Researcher: The target is the molybdenum cofactor synthesis domain from Acidilobales.

Target sequence: MKAFALVITSDSVFKGVVNDEITPIVEKALEERGYQLVHRVVVPNDVYAIREAVADAASRADVVLVTGGTGLSPRDVSIEAVKLISSKELPGFGEVFRLKSLEQVGLNAMLSRASAFLVGSSLVFVTPGSPQAVRLALELILPVVDHALAQARGEPHRH

Starting minibinder sequence: MKERAKKYFDMAEEVKKEGTEKQYAVYVKNVYQPASSPGFKDSFDEEDREYAKSLYEEVIAKEQ

The two are predicted to dock like this:
């Protein structure tokens, strides 16, 4: 059973100004597929906090979902933070995410910097932080994640 | 006290003064989780973790 961790990057959730709407969505989607959420943390939009949180989460889980911090604001630093500790980037996740999000948000889809990375032996997916974006990301990730992990770890192909 | 830990704890005082009791409780819980993790050793030393724990325990006690 693949273990997932959730890293929520949000100043307002971290400060208690806004409720965490993301964790219930992730828990439900994982449970429906027989996956387990083994770790969850909220951090501010700070490069050092995000790096520590993701490295810690990757040590605990096979897959890390990082939500938030993918836009163009000076506070949107999640991609930069994860990239600094990664060995590979999987830009195809972001390409498919933006392609699918066109139906939801139109041309604003191109303003998101969503992507995916290999950190140690764990896959890290960085998505926008809205409930709609998280649901879309999970729809894209969950069908392929077992195969993607096998490839990332150099495991034999299944036939 | 680590410099990054000080920032978290200074913000806790600001939330306590300017926010609601509920917002303060959420903030303290959100700080305690990373503070209690060995993976956050660059942000929190042992004394910082004990302080975060004391705030957390105070918040939990009030919710009962």
């Amino acid at each position: 059973m693949k273990a997932f961790a959730l890293v929520i990057t949000s100043d307002s959730v971290f400060k208690g100004v806004v409720n965490d709407e993301i964790t219930p969505i992730v828990e439900k989607a994982l449970e429906e597929r027989g996956y387990q959420l083994v770790h969850r943390v909220v951090v501010p939009n700070d490069v050092y906090a995000i790096r520590e949180a993701v490295a810690d989460a990757a040590s605990r889980a096979d897959v890390v979902l990082v939500t938030g911090g993918t836009g163009l604001s000076p506070r949107d630093v999640s991609i930069e933070a994860v990239k600094l500790i990664s060995s590979k980037e999987l830009p195809g996740f972001g390409e498919v995410f933006r392609l699918k999000s066109l139906e939801q948000v139109g041309l604003n889809a191109m303003l998101s910097r969503a992507s995916a990375f290999l950190v140690g032996s764990s896959l890290v997916f960085v998505t926008p932080g809205s409930p709609q974006a998280v649901r879309l990301a999970l729809e894209l990730i969950l069908p392929v994640v077992d195969h993607a992990l096998a490839q990332a770890r150099g495991e034999p192909h299944r036939h | 006290m680590k410099e990054r830990a000080k920032k978290y704890f200074d913000m806790a005082e600001e939330v306590k003064k300017e926010g609601t009791e509920k917002q303060y409780a959420v903030y303290v819980k959100n700080v305690y989780q990373p503070a209690s993790s060995p993976g956050f050793k660059d942000s929190f030393d042992e004394e910082d973790r004990e302080y975060a724990k004391s705030l957390y325990e105070e918040v939990i006690a009030k919710e009962q």

Modeller: All structures and binding outcomes discussed here are computed predictions, not measurements.

Researcher: Should I expect R4Y to boost binding over the starting design, our reference?

Modeller: No, expect a steep decline. Arg4, in the binder's first helix, rests against target Tyr48, and with tyrosine there is no reliable pose. The target's Asp46 and Glu52 lie nearby, so losing the positive charge may matter.

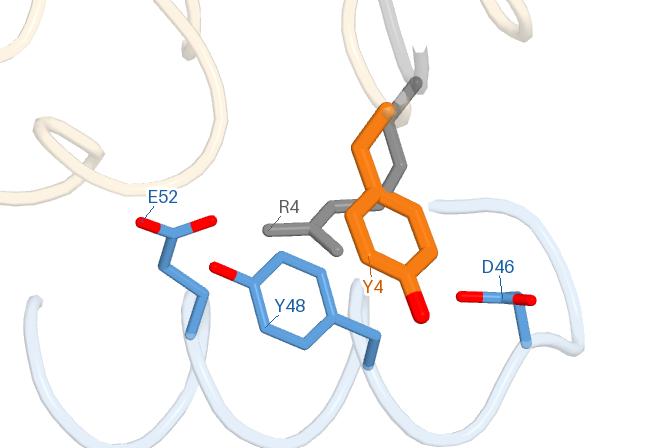
R4Y near target Asp46, Tyr48 and Glu52, with the old side chain gray, the new one orange and target residues blue. In every panel, a dashed line is a polar contact in that particular model; only those that persist from model to model count as bonds in the text.

Researcher: What is the expected outcome of F40K?

Modeller: Binding is likely much impaired. Phe40, in a binder loop, lies against target Val43, Glu52, Ala53 and Asp56, while the mutant cannot be placed with confidence. Despite its acidic residues, this patch seems to prefer a broad nonpolar ring to a positive charge.

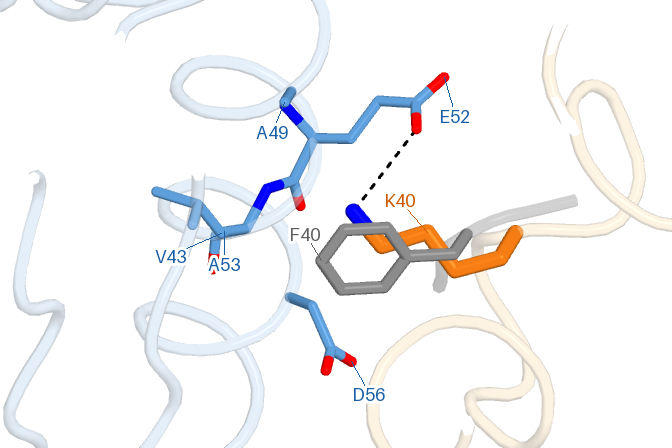
F40K beside target Val43, Ala49, Glu52, Ala53 and Asp56.

Researcher: Is the Y27E mutant worth pursuing?

Modeller: No, it is predicted to bind far worse. Tyr27, in the binder's second helix, contacts target Phe14 and Lys15. Glutamate yields no convincing complex, perhaps because a carboxylate covers these side chains poorly, whatever its attraction to lysine.

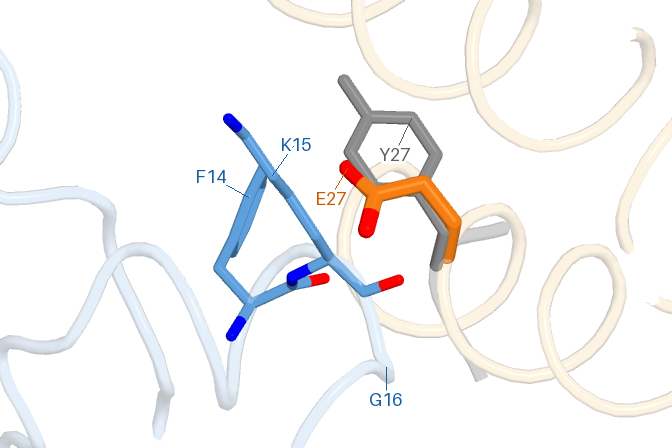
Y27E laid onto the earlier design's pose, with target Phe14, Lys15 and Gly16.

Researcher: Should I expect a boost from D42R?

Modeller: No, expect little change. Binder Asp42, in the loop, hydrogen-bonds through its backbone to target Glu52, with their negative charges close together. Arginine keeps that bond but sits near target Arg51, apparently trading one repulsion for another. Aspartate stays.

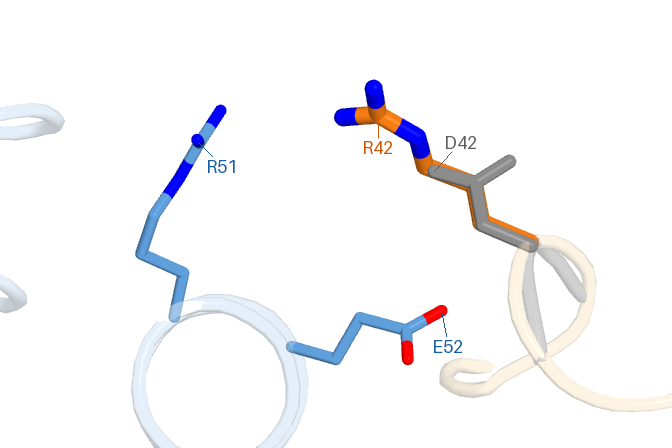
D42R with target Arg51 and Glu52.

Researcher: How should N30Y compare with the reference?

Modeller: Binding is likely far weaker. From the second helix, binder Asn30 hydrogen-bonds to the backbone of target Val13 and Phe14 and leans on Phe14. Tyrosine probably cannot reproduce the small amide's bonds, but without a dependable pose the cause is uncertain.

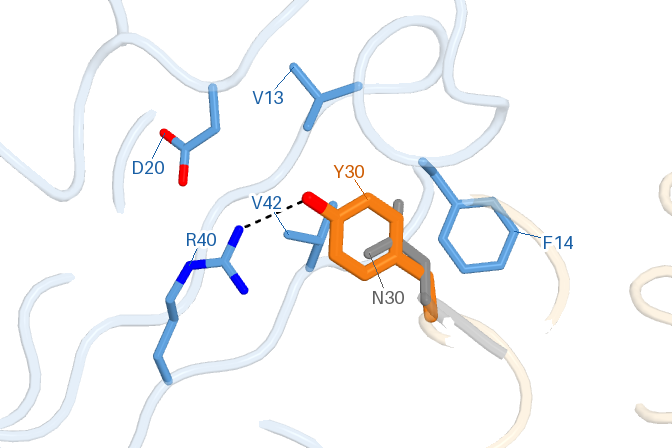
N30Y among target Val13, Phe14, Asp20, Arg40 and Val42.

Researcher: Is R4I worth pursuing for binding?

Modeller: No, predicted binding is much worse, with no settled pose. Neither an aromatic nor a branched nonpolar side chain replaces binder Arg4 against target Tyr48, which suggests that arginine's charge or flexible reach counts.

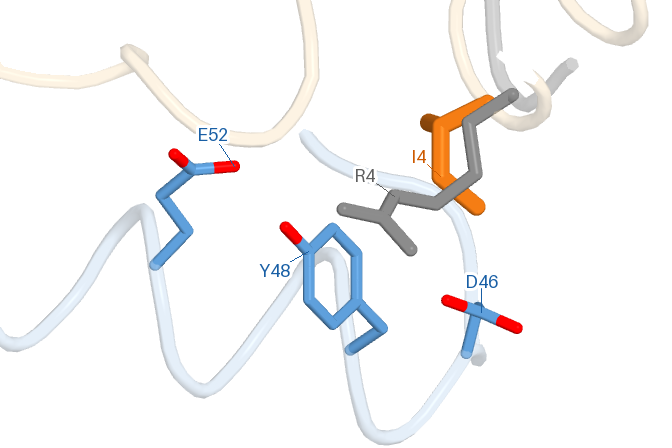
R4I near target Asp46, Tyr48 and Glu52.

Researcher: Should F40P boost binding?

Modeller: No, expect a large drop, and the mutant's placement is uncertain. Proline removes the binder ring that spans target Val43 and the helix around Ala53. It also restricts the backbone, so it may distort the loop.

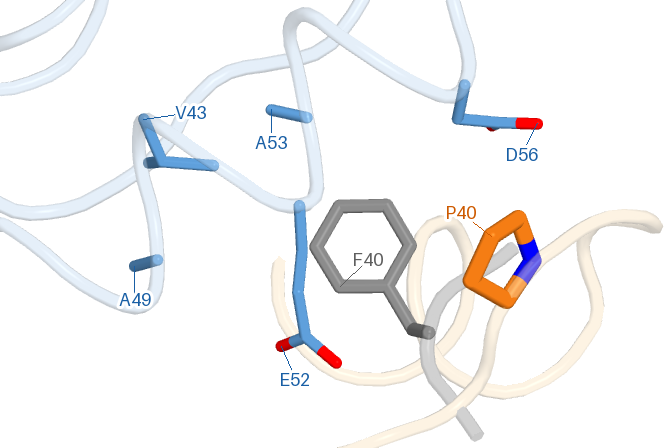
P40 of the F40P mutant laid onto the earlier design's pose, with target Val43, Glu52, Ala53 and Asp56.

Researcher: What do you expect from G39A?

Modeller: Binding is likely much improved, and this mutant becomes the reference. Gly39 in the binder loop only grazes target Glu52 and Asp56, whereas alanine settles against Asp56. Binder Arg4 also gains salt bridges to target Asp46 and Glu52, although hydrogen bonds are lost from binder Ser37 to target Arg60 and from the binder's Asp42 backbone to target Glu52. The added methyl may both fill a gap and steady the loop, since alanine allows fewer backbone shapes than glycine.

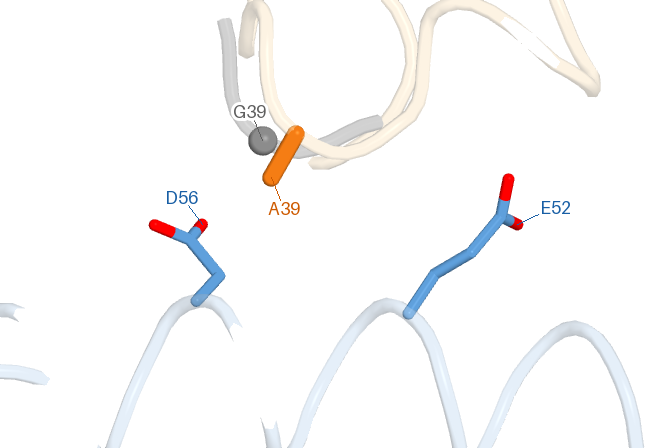
G39A beside target Glu52 and Asp56.

Researcher: Is Q33R worth adding to that design?

Modeller: No, it is modelled to bind far worse. Gln33, in the binder's second helix, hydrogen-bonds to the backbone of target Arg40 and touches Val41. Arginine keeps both contacts and adds a hydrogen bond to target His39, so the contacts don't explain the decline.

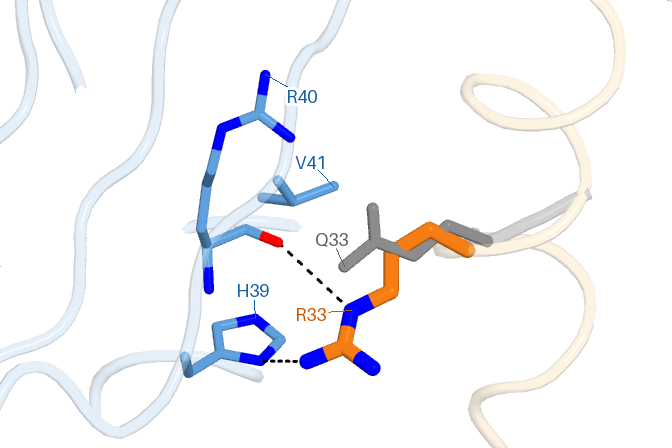
Q33R with target His39, Arg40 and Val41.

Researcher: Should I expect N30F to boost binding?

Modeller: No, expect about the same binding, in a different pose. Binder Phe30 gives up the hydrogen bonds to the target backbone and nestles against target Phe14, Val43, Pro44 and Ala49. Nonpolar contact may offset the lost bonds. Tyrosine fared much worse, but it carries a hydroxyl and was tried without G39A, and either could matter. The reference keeps Asn30.

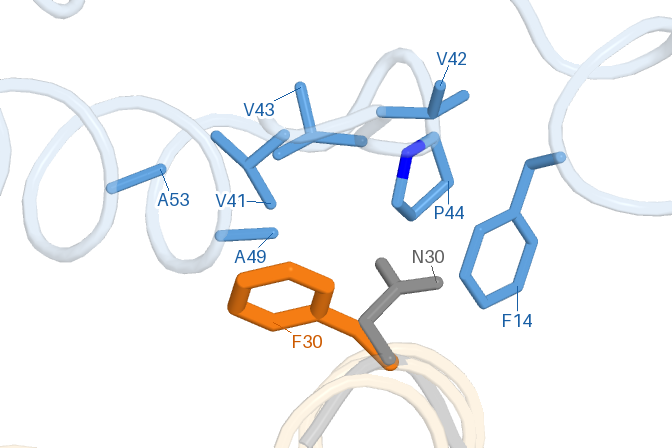
N30F with the old binder laid onto the new pose, near target Phe14, Val43, Pro44 and Ala49.

Researcher: What is the expected outcome of N30E?

Modeller: Binding is likely severely impaired, and no trustworthy pose emerges. Glutamate's side chain can neither donate hydrogen bonds as binder Asn30 does nor offer a nonpolar ring, and burying its charge beside target Phe14 is probably costly.

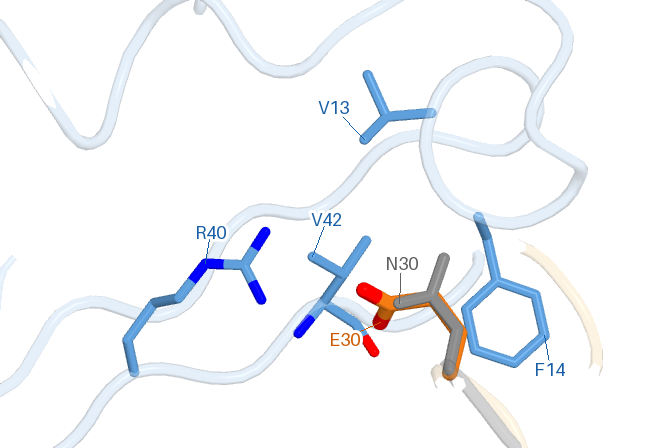
N30E laid onto the earlier design's pose, with target Val13, Phe14, Arg40 and Val42.

Researcher: Is the K22Q mutant worth pursuing?

Modeller: Not for binding, which is predicted to be essentially unchanged. Neither lysine nor glutamine makes lasting contact with the target from this spot in the binder's second helix, which may be why the charge matters little. Lysine stays.

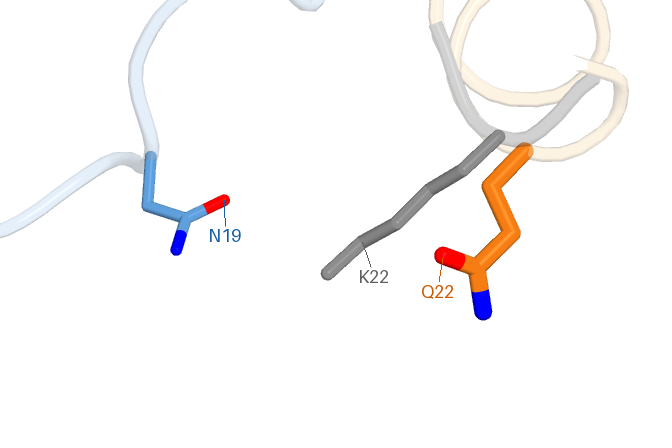
K22Q shown with target Asn19.

Researcher: Should I expect a boost from Q23D?

Modeller: No, expect a sharp decline. Gln23, in the same binder helix, rests on target Gly16, while aspartate only brushes Lys15, Gly16 and Val17. The shorter side chain seems to lack the reach, and its charge may sit poorly near backbone carbonyls.

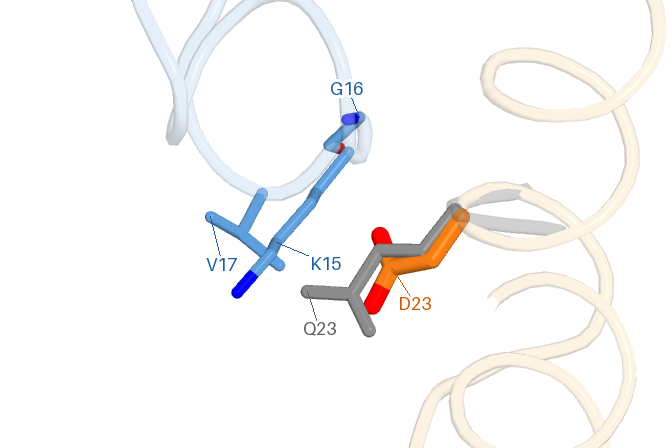
Q23D beside target Lys15, Gly16 and Val17.

Researcher: How should F40I compare with the reference?

Modeller: Binding is likely far weaker. Binder Phe40 now contacts target Glu52 and Ala53. Isoleucine touches Glu52 and Asp56 instead, and the salt bridge from binder Arg4 to target Glu52 disappears. Together with lysine and proline, this suggests the site needs the ring's size and flat shape as well as its nonpolar character.

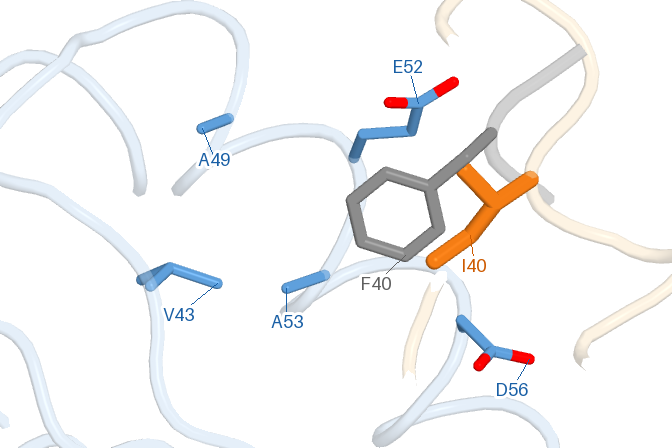
F40I among target Val43, Ala49, Glu52, Ala53 and Asp56.

Researcher: Is Y27R worth pursuing?

Modeller: No, it is expected to bind much worse, and its pose is unresolved. Side chains of either charge have now fared badly in place of binder Tyr27, so target Phe14 and Lys15 probably favor an uncharged aromatic partner.

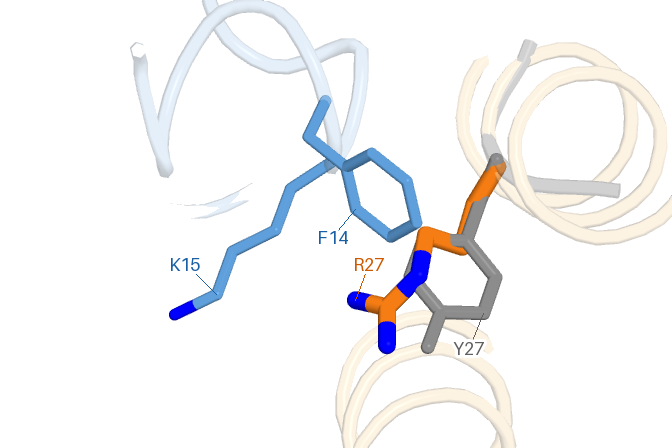
Y27R with target Phe14 and Lys15.

Researcher: Should I expect P34L to boost binding?

Modeller: Yes, a boost is likely, and the reference becomes G39A+P34L. Pro34, in the binder's second helix, has no consistent target contact, but leucine reaches target Phe14. Covering more of that ring, and perhaps relieving proline's strain on the helix, seems to outweigh some polar losses. Binder Arg4 loses its salt bridge and Ser43 its hydrogen bond to target Glu52, and binder Asn30 no longer bonds to the backbone of target Val13.

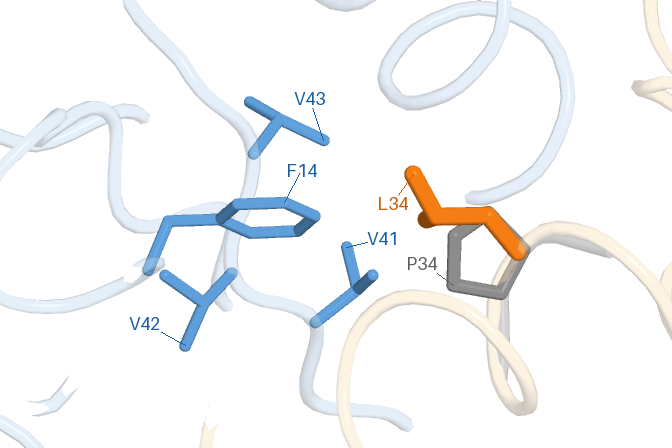
P34L near target Phe14, Val41, Val42 and Val43.

Researcher: What is the expected outcome of L34Y?

Modeller: Binding is likely greatly impaired. Binder Leu34 fits against target Phe14, whereas tyrosine gives no reliable complex. As both proline and leucine are accommodated, the long, rigid ring with its polar tip may be too large for the space.

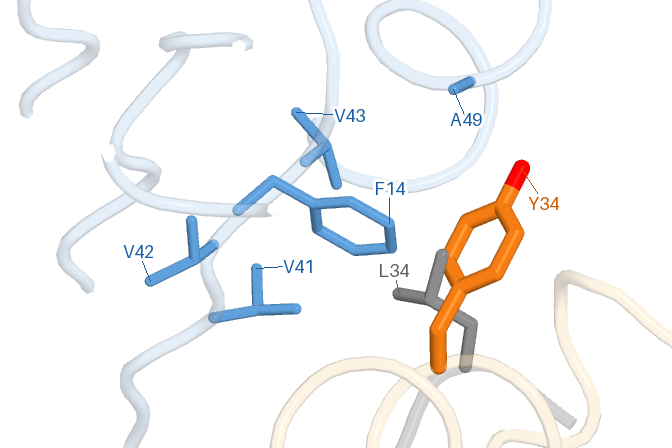
L34Y near target Phe14, Val41, Val42, Val43 and Ala49.

Researcher: Is the Y8K mutant worth pursuing?

Modeller: No, computed binding is far worse, with no clear placement on the target. Tyr8, in the binder's first helix, lies against target Phe14 and Pro44. Aromatic rings pair well with both, and a flexible, charged lysine probably cannot supply that surface.

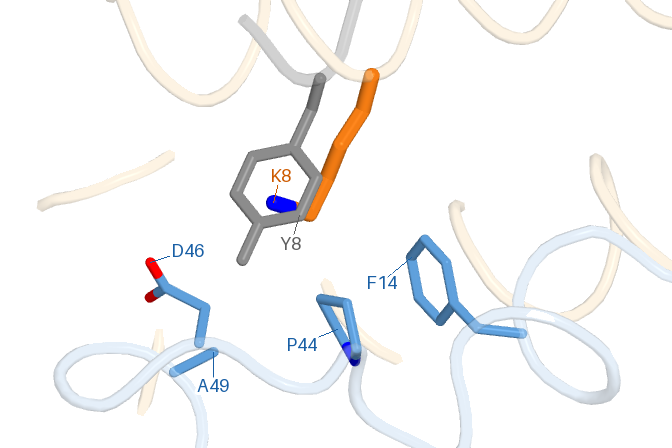
Y8K with target Phe14, Pro44, Asp46 and Ala49.

Researcher: Should I expect V26Q to boost binding?

Modeller: No, expect much the same. Valine and glutamine both touch target Gly16 from the binder's second helix, so this contact appears tolerant. Binder Ser43 regains its hydrogen bond to target Glu52 without evident benefit, and valine stays.

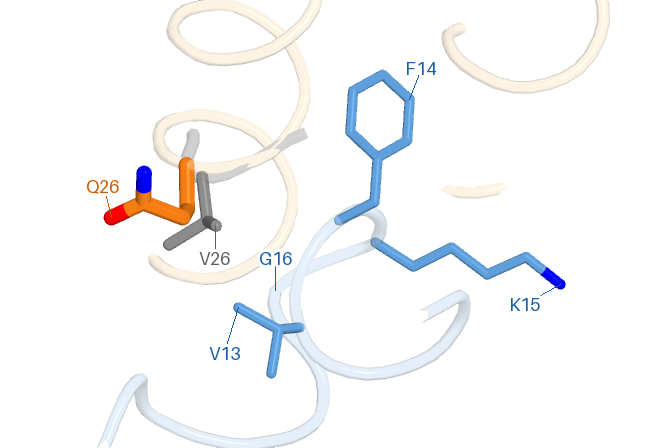
V26Q beside target Val13, Phe14, Lys15 and Gly16.

Researcher: Which design is best overall?

Modeller: G39A+P34L, which has a confidently modelled interface and is predicted to bind far better than the start.

Its sequence: MKERAKKYFDMAEEVKKEGTEKQYAVYVKNVYQLASSPAFKDSFDEEDREYAKSLYEEVIAKEQ

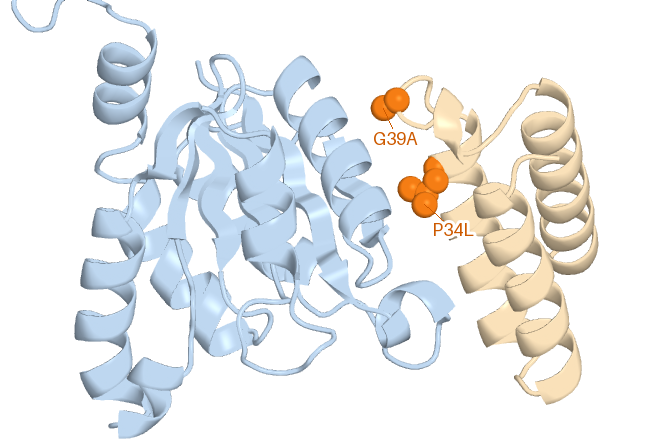
The whole final complex, with the target pale blue, the binder pale orange and the side chains changed by G39A+P34L as orange spheres.

Researcher: What does this target want from a binder?

Modeller: The predictions favor a snug, uncharged enclosure around target Phe14, formed by binder Tyr8, Tyr27, Asn30, Val31 and Leu34. That means aromatic rings at 8 and 27 and a medium-sized aliphatic side chain at 34. They also favor neutral amides at binder positions 30 and 33, bonding to the backbone of target Phe14 and Arg40, though phenylalanine at 30 does comparably in another pose.

Along the target helix from Tyr48 to Asp56, they favor alanine at binder position 39, phenylalanine at 40 and arginine at 4, which lies on target Tyr48 and pairs with Asp46. Binder positions 22, 26 and 42 each tolerate the one substitution tried.

The predictions argue against the charged replacements tried at binder positions 8, 23, 27, 30, 33 and 40, even where an opposite charge is close. They also disfavor tyrosine at 4, 30 or 34, isoleucine at 4 or 40, and proline at 40. Overall, they favor well-fitted nonpolar additions beside existing contacts over simply adding hydrogen bonds.